# Editing a minibinder against a bacterial oxidase-family protein

The target was a bacterial pyridoxamine 5'-phosphate oxidase N-terminal domain-containing protein, possibly represented here by a single domain. Its site was a largely nonpolar helical stretch with neighboring strands and loops.

Target sequence: MKDALGMRVQRYLLDHNVATVATSGSGGPWAAAVFYANDGYTLYFLSSPTTRHCLDLAQEACVAVTIQEDYADWLEIKGVQIEGIAVEISGAEEEKARKLYGRKFPVVGLLAQAPAAIVKAMAKVRWYKVVPHRLYFIDNSLGLGNRDEVDLSMADKT

Starting binder, 82 residues: DIEDFFTSDISLEELYILLKTIYDALRQNLNDDEFDKLLKKRFPLSKEEVREIRSWYEKIYREYGPEFFAFAIKFFYFILGV

The two are predicted to dock like this:
Amino acid sequence: MKDALGMRVQRYLLDHNVATVATSGSGGPWAAAVFYANDGYTLYFLSSPTTRHCLDLAQEACVAVTIQEDYADWLEIKGVQIEGIAVEISGAEEEKARKLYGRKFPVVGLLAQAPAAIVKAMAKVRWYKVVPHRLYFIDNSLGLGNRDEVDLSMADKT
Amino acid sequence: DIEDFFTSDISLEELYILLKTIYDALRQNLNDDEFDKLLKKRFPLSKEEVREIRSWYEKIYREYGPEFFAFAIKFFYFILGV
């Protein structure tokens, strides 16, 4: 079952490329930008496992995520806020993520056709998913401060 | 895999620098010999691997233009978390 809010959020996620992921670790809070692809409300990204955000995730999976533009006009502000977890994936789930991500960012697919040394280096990335517990959509065109919670159970029915 | 053992082992950071080096070489119009010498000097790659990379980038350049490498550099910036 779909609703108007869910459709608007899905369009927003498909139309944007960068998510800021806030992580926690022994060094305190951290925030890092990642390129993402989505399936419903689940986000997929790849990163070097030696980055601070990936080292944090190995200790604590709880994350906050924001997706937004650099708005100049307050009435144009829209965005996604997520409370959830981020975890490393492998196997079939990784393969799904690679397909979704490669469709959104063709550079990934083209690097897979590179010479063996490049492909071997690329194999050092790790794949992650963000699984939301709560998701909010901000849309000031509907009124300043408009913020609606998305019914995540509808995406789970797909 | 024995073949994977003989493939040079470069880091993600070295791959990022390699992509930048290729982009810069295209902008400087380096000839094949200059390109191969630069890569062999800067990276732990065999002569054969350098030739393979040159053949690959020529194919990418012909099909997609130099903008592929500019985009790949930006993409790797995020993968490395810089």

In the starting complex, the binder's first loop ran past target Lys120 and Lys124, while helices 2 and 4 covered the region around target Pro115 and Ile118. Helix 5 reached from target Val107 to the strands bearing Phe35 and Leu46.

All structures and outcomes were computed rather than measured, with each effect judged by comparing the scores of predicted interfaces. Every edit below refers to the binder and was made on the best design so far.

## 1. Ile60Gln

Ile60Gln, in helix 4, left computed binding about the same. The isoleucine had no steady contact with the target, and the glutamine only grazed target Leu110. A position so peripheral to the interface could apparently accept a polar side chain. The edit was not kept.

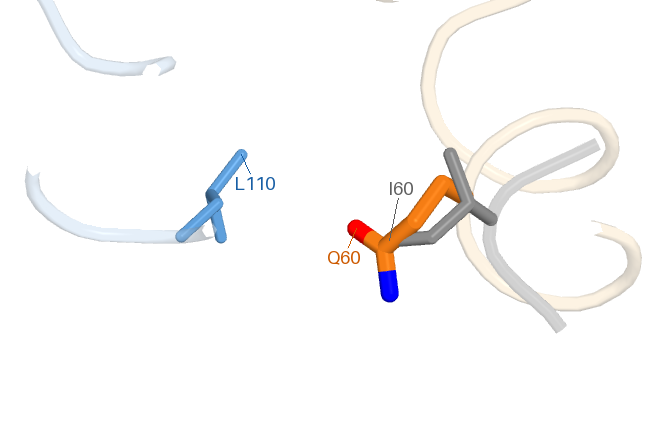
Ile60Gln near target Leu110, with the old side chain in gray, the new one in orange and target residues in blue. These views use one predicted model apiece and draw its polar contacts as dashes; only those that persist from model to model count as bonds in the text.

## 2. Leu15Phe and Leu45Trp

With Leu15Phe and Leu45Trp, predicted binding was much weaker. Leu15, in helix 2, had nestled against target Ile118, Ala121 and Met122, and phenylalanine traded the Ala121 contact for Leu111. In a loop, Trp45 lost the leucine's faint contact with target Ala117. Binder Thr7 also lost its packing and backbone hydrogen bond with target Lys120. The added bulk may have unsettled the fit, though neither edit could be singled out. Both were discarded.

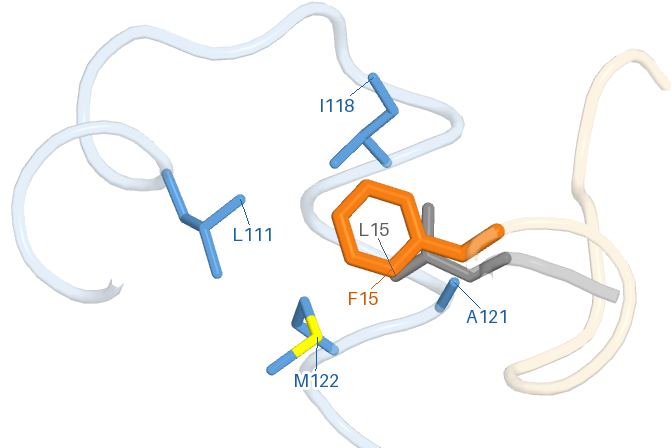
Leu15Phe with target Leu111, Ile118, Ala121 and Met122.

## 3. Phe78Lys

Phe78Lys made little difference to the score. This helix 5 phenylalanine had rested on target Ala33 and Phe35, and lysine kept those neighbors while reaching target Val18 and Val34. Lysine's charge sits at the tip of a hydrocarbon chain, which probably let it stand in for the ring. The starting design remained the best design so far.

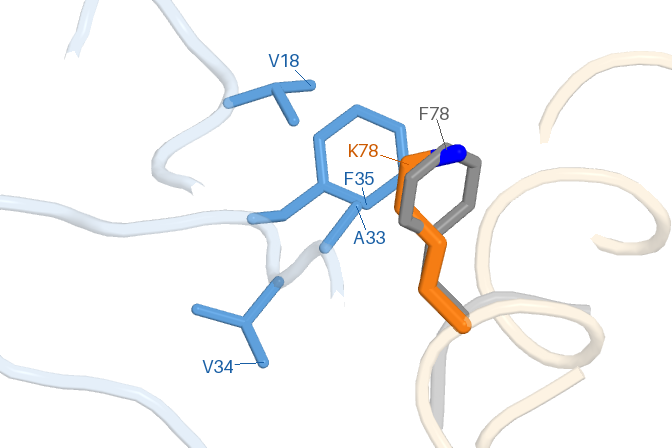
Phe78Lys with target Val18, Ala33, Val34 and Phe35.

## 4. Leu45Ile and Glu52Met

Computed binding went down with Leu45Ile and Glu52Met. Ile45 no longer brushed target Ala117, while Met52, in helix 4, lay against target Pro115 as the glutamate had. These small contact changes did not explain the decline, and the pair was dropped.

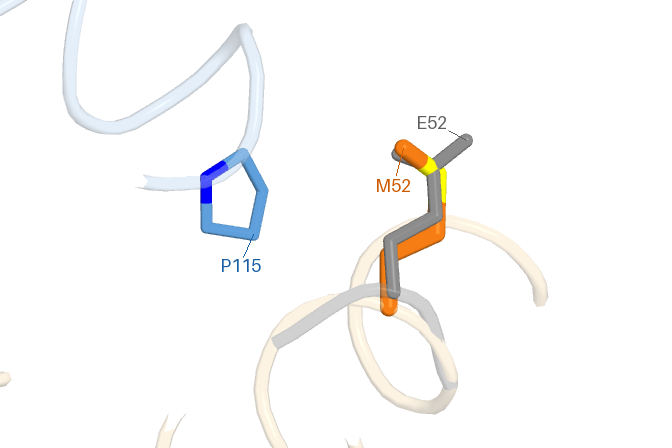
Glu52Met beside target Pro115.

## 5. Ser8Trp and Gly81His

Ser8Trp with Gly81His was far inferior by the score. Both positions lay in loops, with Ser8 skimming target Ala117 and Lys120, and Gly81 skimming target Thr51. Neither replacement made steady contact. Binder Thr7 lost its packing on target Ala116 and Ala117 and its hydrogen bond to Lys120, while binder Phe6 and Ile10 picked up Ala117. This suggested a rearranged first loop, although either edit could have caused the loss. Neither was kept.

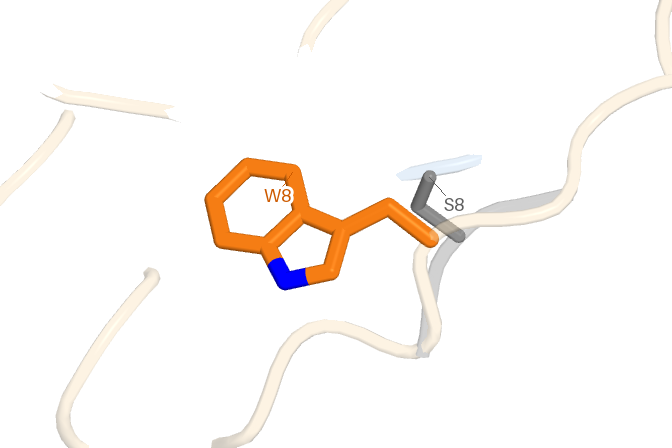
Ser8Trp, with no target residue close enough to be drawn.

## 6. Phe75Leu and Phe78Arg

Predicted binding was stronger with Phe75Leu and Phe78Arg, both in helix 5. Phe75 had touched target Phe35, Leu46, Tyr101, Phe105, Val107 and Val108, whereas the smaller leucine packed on just Phe35 and Tyr101. Arg78 preserved the contacts with target Ala33 and Phe35.

Leucine may have fitted this nonpolar hollow more comfortably, a reminder that touching more residues need not mean fitting better. The neutral result for Lys78 hinted that position 75 mattered more, but neither edit was tested alone. Both were carried forward in the new best design so far.

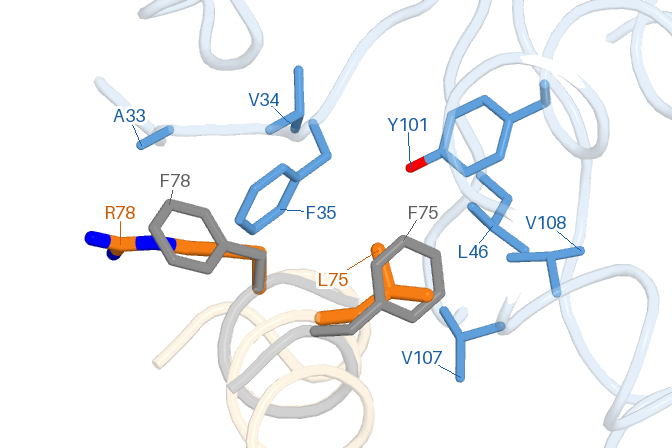
Phe75Leu and Phe78Arg with target Ala33, Val34, Phe35, Leu46, Tyr101, Val107 and Val108.

## 7. Ser8Ala

After Ser8Ala, the design was about as likely to bind, by the model. Alanine brushed target Ala117 and Lys120 just as serine had, suggesting that the hydroxyl contributed little at this loop position. Serine was retained.

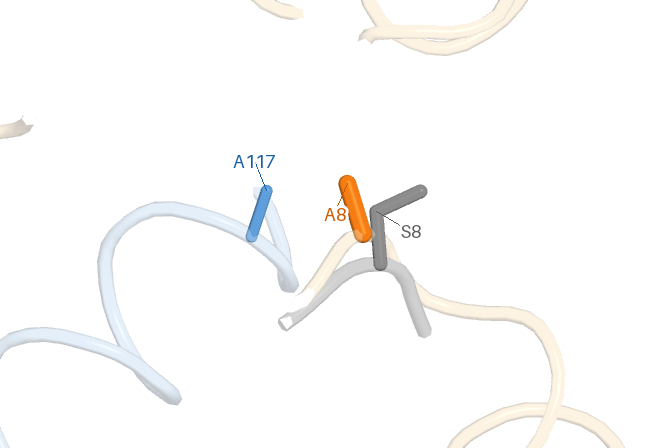
Ser8Ala near target Ala117.

## 8. Leu18Ser and Phe76Leu

Leu18Ser and Phe76Leu sent computed binding sharply down. In helix 2, Ser18 lost the leucine's packing on target Ile118. In helix 5, Leu76 only grazed target Met122, where phenylalanine had packed. New contacts elsewhere, including binder Leu12 with target Met122, did not compensate. Shrinking both side chains may have left gaps at the interface or within the binder itself. The pair was rejected.

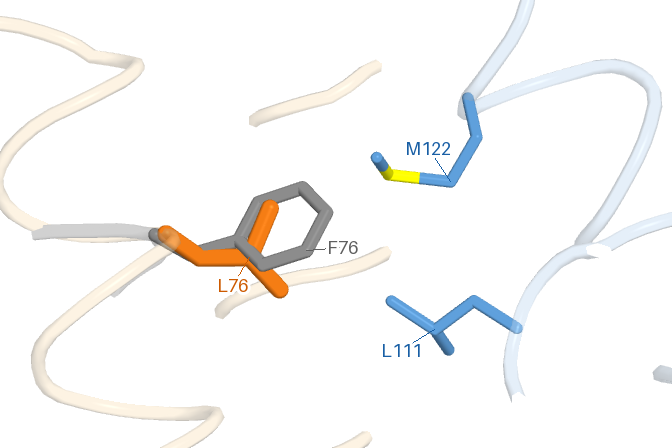
Phe76Leu with target Leu111 and Met122.

## 9. Asp4His and Arg78Tyr

The score hardly moved with Asp4His and Arg78Tyr. His4, in helix 1, lost the aspartate's backbone hydrogen bond with target Lys120. Tyr78 stayed on target Phe35 and exchanged Ala33 for Val18, while binder Lys74 settled against Phe35. Unless the effects cancelled, the hydrogen bond was dispensable and position 78 again accepted different chemistry. Neither edit was adopted.

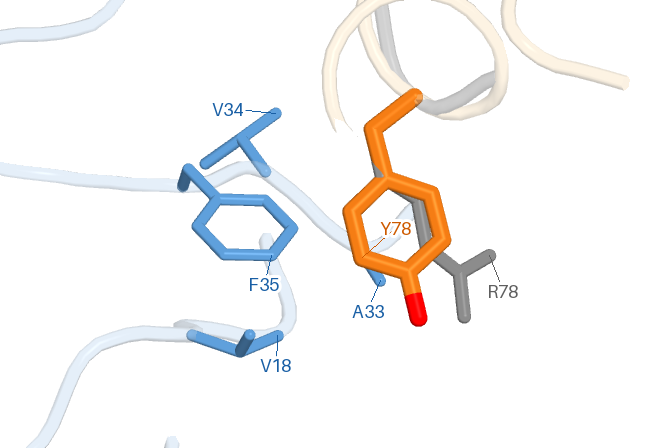
Arg78Tyr with target Val18, Ala33, Val34 and Phe35.

## 10. Glu52Met

Glu52Met alone left predicted binding essentially unchanged. Both side chains packed on target Pro115, so that contact apparently needed no charge. This pointed toward Leu45Ile as the source of the decline in trial 4, although the background had since changed. Glutamate stayed.

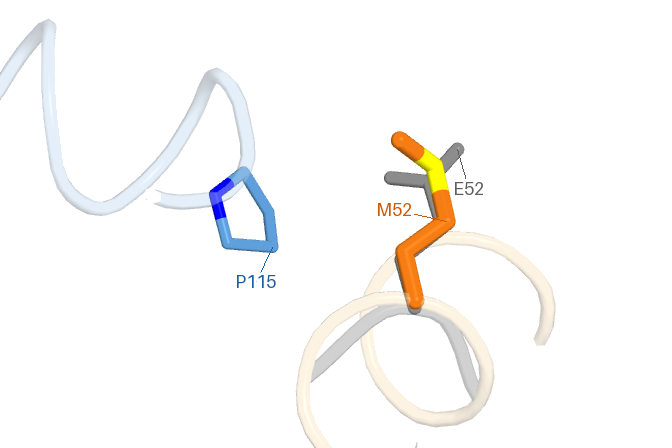
Glu52Met against target Pro115.

## 11. Leu75Asn

Leu75Asn made the design far less likely to bind, by the model. Asparagine still touched target Phe35, but replaced the leucine's packing on target Tyr101 with a hydrogen bond. Although similar to leucine in size, it carries an amide that is costly to remove from water. The new bond probably could not repay that cost in such nonpolar surroundings. Leucine was retained.

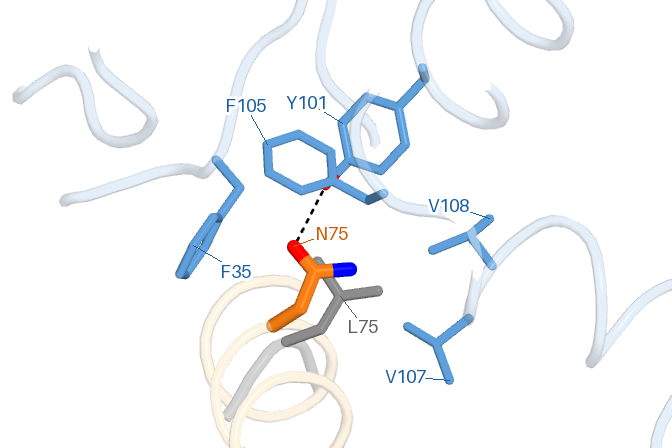
Leu75Asn among target Phe35, Tyr101, Phe105, Val107 and Val108.

## 12. Lys74Arg

Computed binding held steady with Lys74Arg. Lysine and arginine each made only glancing contact with target Phe35 from helix 5. The swap preserved the positive charge and seemed to offer the target nothing new, and it was not kept.

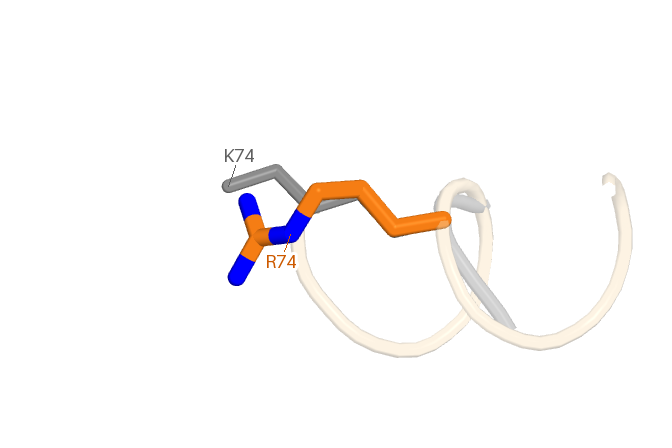
Lys74Arg, with no target residue near enough to be shown.

## 13. Phe68Tyr and Arg78Met

The combination of Phe68Tyr and Arg78Met was inferior by the score. In helix 5, Phe68 had packed on target Val107 and Leu110. Tyrosine kept Val107 and hydrogen-bonded to its backbone, but lost Leu110. Met78 retained target Ala33 and Phe35 and added Val34. Given the earlier tolerance at position 78, the lost packing at 68 was the likelier cause, though it was not isolated. Both edits were dropped.

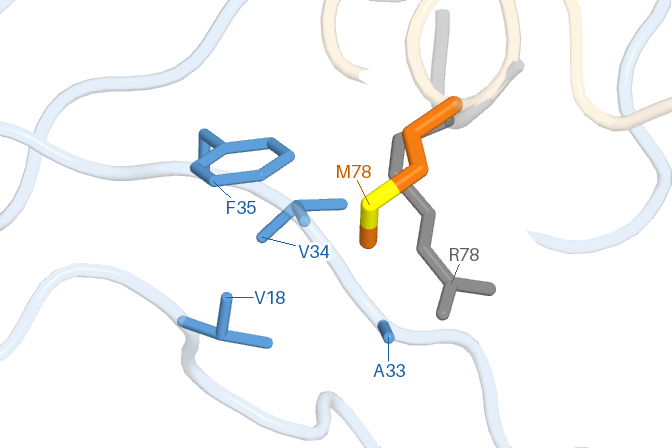
Arg78Met with target Val18, Ala33, Val34 and Phe35.

## 14. Leu45Ile

Leu45Ile on its own made predicted binding much weaker. The direct change was only the loss of a faint contact with target Ala117. Elsewhere, however, binder Thr7 left target Ala116 and Ala117, binder Asp4 lost its hydrogen bond to target Lys120, and binder Phe6 moved onto target Pro115 and Ala117.

Leu45 may have helped position the binder's N-terminal segment in a way that isoleucine, branched closer to the backbone, could not. A need for leucine's shape would also fit trials 2 and 4. The edit was discarded.

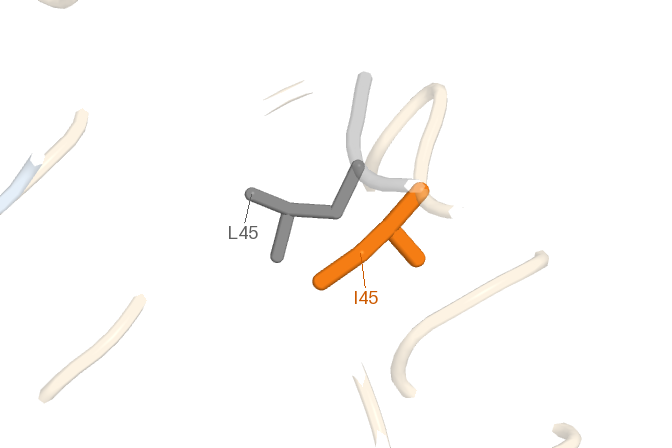
Leu45Ile, with the old binder laid onto the new pose and no target residue close enough to be drawn.

## 15. Trp56Tyr

Computed binding went up with Trp56Tyr. This helix 4 tryptophan had packed on target Leu111, Ala114, Pro115 and Ile118. Tyrosine kept Ala114 and Pro115, added Gln113, and hydrogen-bonded to the backbone of target Leu110. Binder Ile53 gained contact with target Ile118 as binder Leu18 lost it, and binder Leu12 and Phe68 reached target Met122 and Pro106, respectively.

The smaller ring may have let the helices settle while its hydroxyl supplied a well-placed polar contact. The edit was carried forward into the new best design so far.

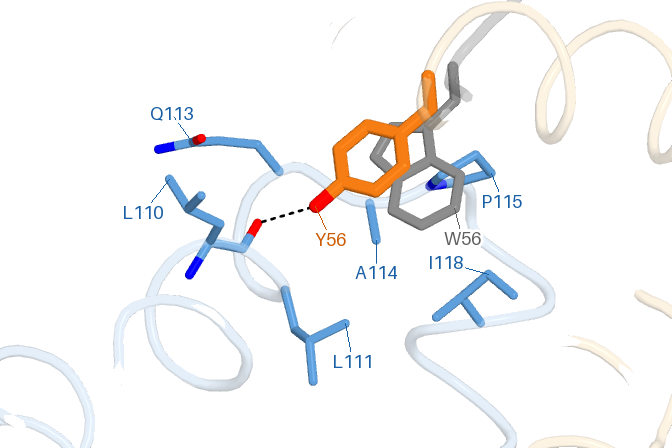
Trp56Tyr with target Leu110, Leu111, Gln113, Ala114, Pro115 and Ile118.

## 16. Leu38Ala and Val82Arg

Leu38Ala and Val82Arg had no clear effect on predicted binding. Neither position, in helix 3 and at the C-terminus respectively, touched the target steadily before or after, which probably explained the tolerance. Binder Lys74 gained packing on target Phe35 without evident benefit. The edits were not retained.

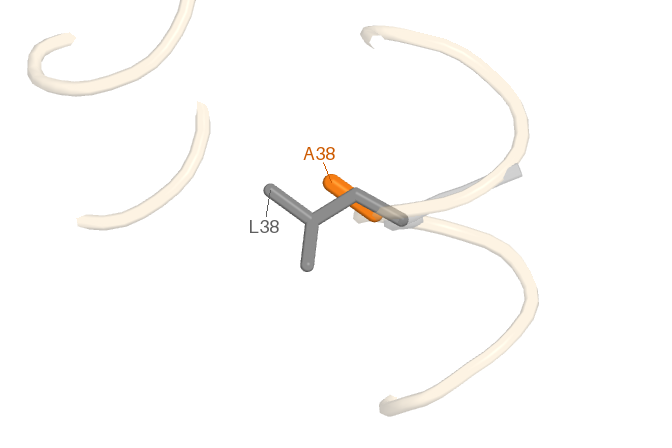
Leu38Ala, with no target residue close enough to appear.

## 17. Ile10His

With Ile10His, the design was much less likely to bind, by the model. Ile10, in the first loop, had packed on target Ala121 and formed a backbone hydrogen bond with target Lys124. Histidine did neither. Binder Ser8 picked up a backbone bond to Lys124, but binder Asp4 lost its bond to target Lys120, and binder Thr7 left target Ala116 and Ala117. The nonpolar isoleucine had probably anchored the loop, and it was kept.

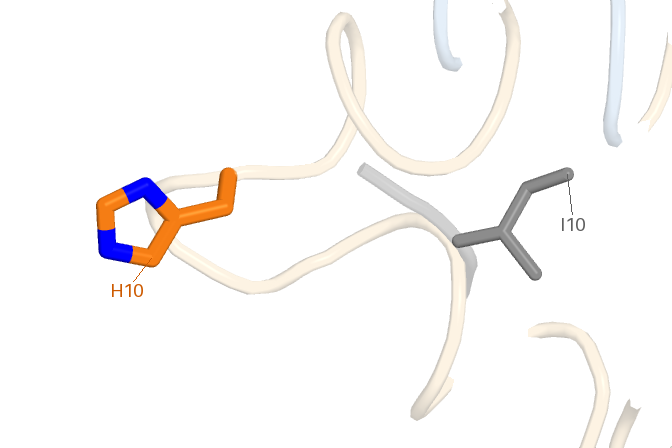
Ile10His, with the old binder overlaid on the new pose and no target residue near enough to be drawn.

## The final design

The best design overall came from trial 15 and carried Phe75Leu, Phe78Arg and Trp56Tyr. Its predicted binding was stronger than that of the starting design, and its interface was modelled with confidence.

Final binder: DIEDFFTSDISLEELYILLKTIYDALRQNLNDDEFDKLLKKRFPLSKEEVREIRSYYEKIYREYGPEFFAFAIKLFYRILGV

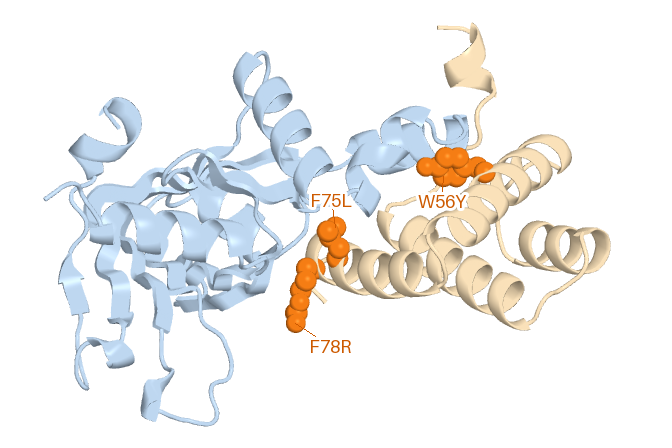
The whole final complex, with the target in pale blue, the binder in pale orange and the side chains that differ from the start as orange spheres.

## What this target wants from a binder

The predictions favored well-fitted nonpolar side chains at the heart of the interface. Binder position 75 suited leucine, packed among target Phe35, Tyr101, Phe105 and Val108, and tolerated asparagine poorly. Position 56 preferred tyrosine, whose ring lay on target Ala114 and Pro115 and whose hydroxyl could bond to the Leu110 backbone. Paired edits gave more tentative support for keeping binder Leu15, Leu18, Phe68 and Phe76. Binder Ile79, which packed on target Leu46 and Ser47 and shared a backbone hydrogen bond with Ser48, went untested.

The predictions also favored an undisturbed first loop, with binder Ile10 on target Ala121, binder Thr7 by target Ala116, Ala117 and Lys120, and binder Asp9 in a salt bridge with target Lys124. Binder Leu45 was best left alone despite its minimal direct contact. Positions 52, 60, 74 and 78 accepted the single swaps tried, and position 8 accepted alanine.

The changes to avoid, by the model, were those that put polar groups in place of nonpolar anchors or displaced the first loop. Extra bulk and new hydrogen bonds gave no assurance of stronger predicted binding.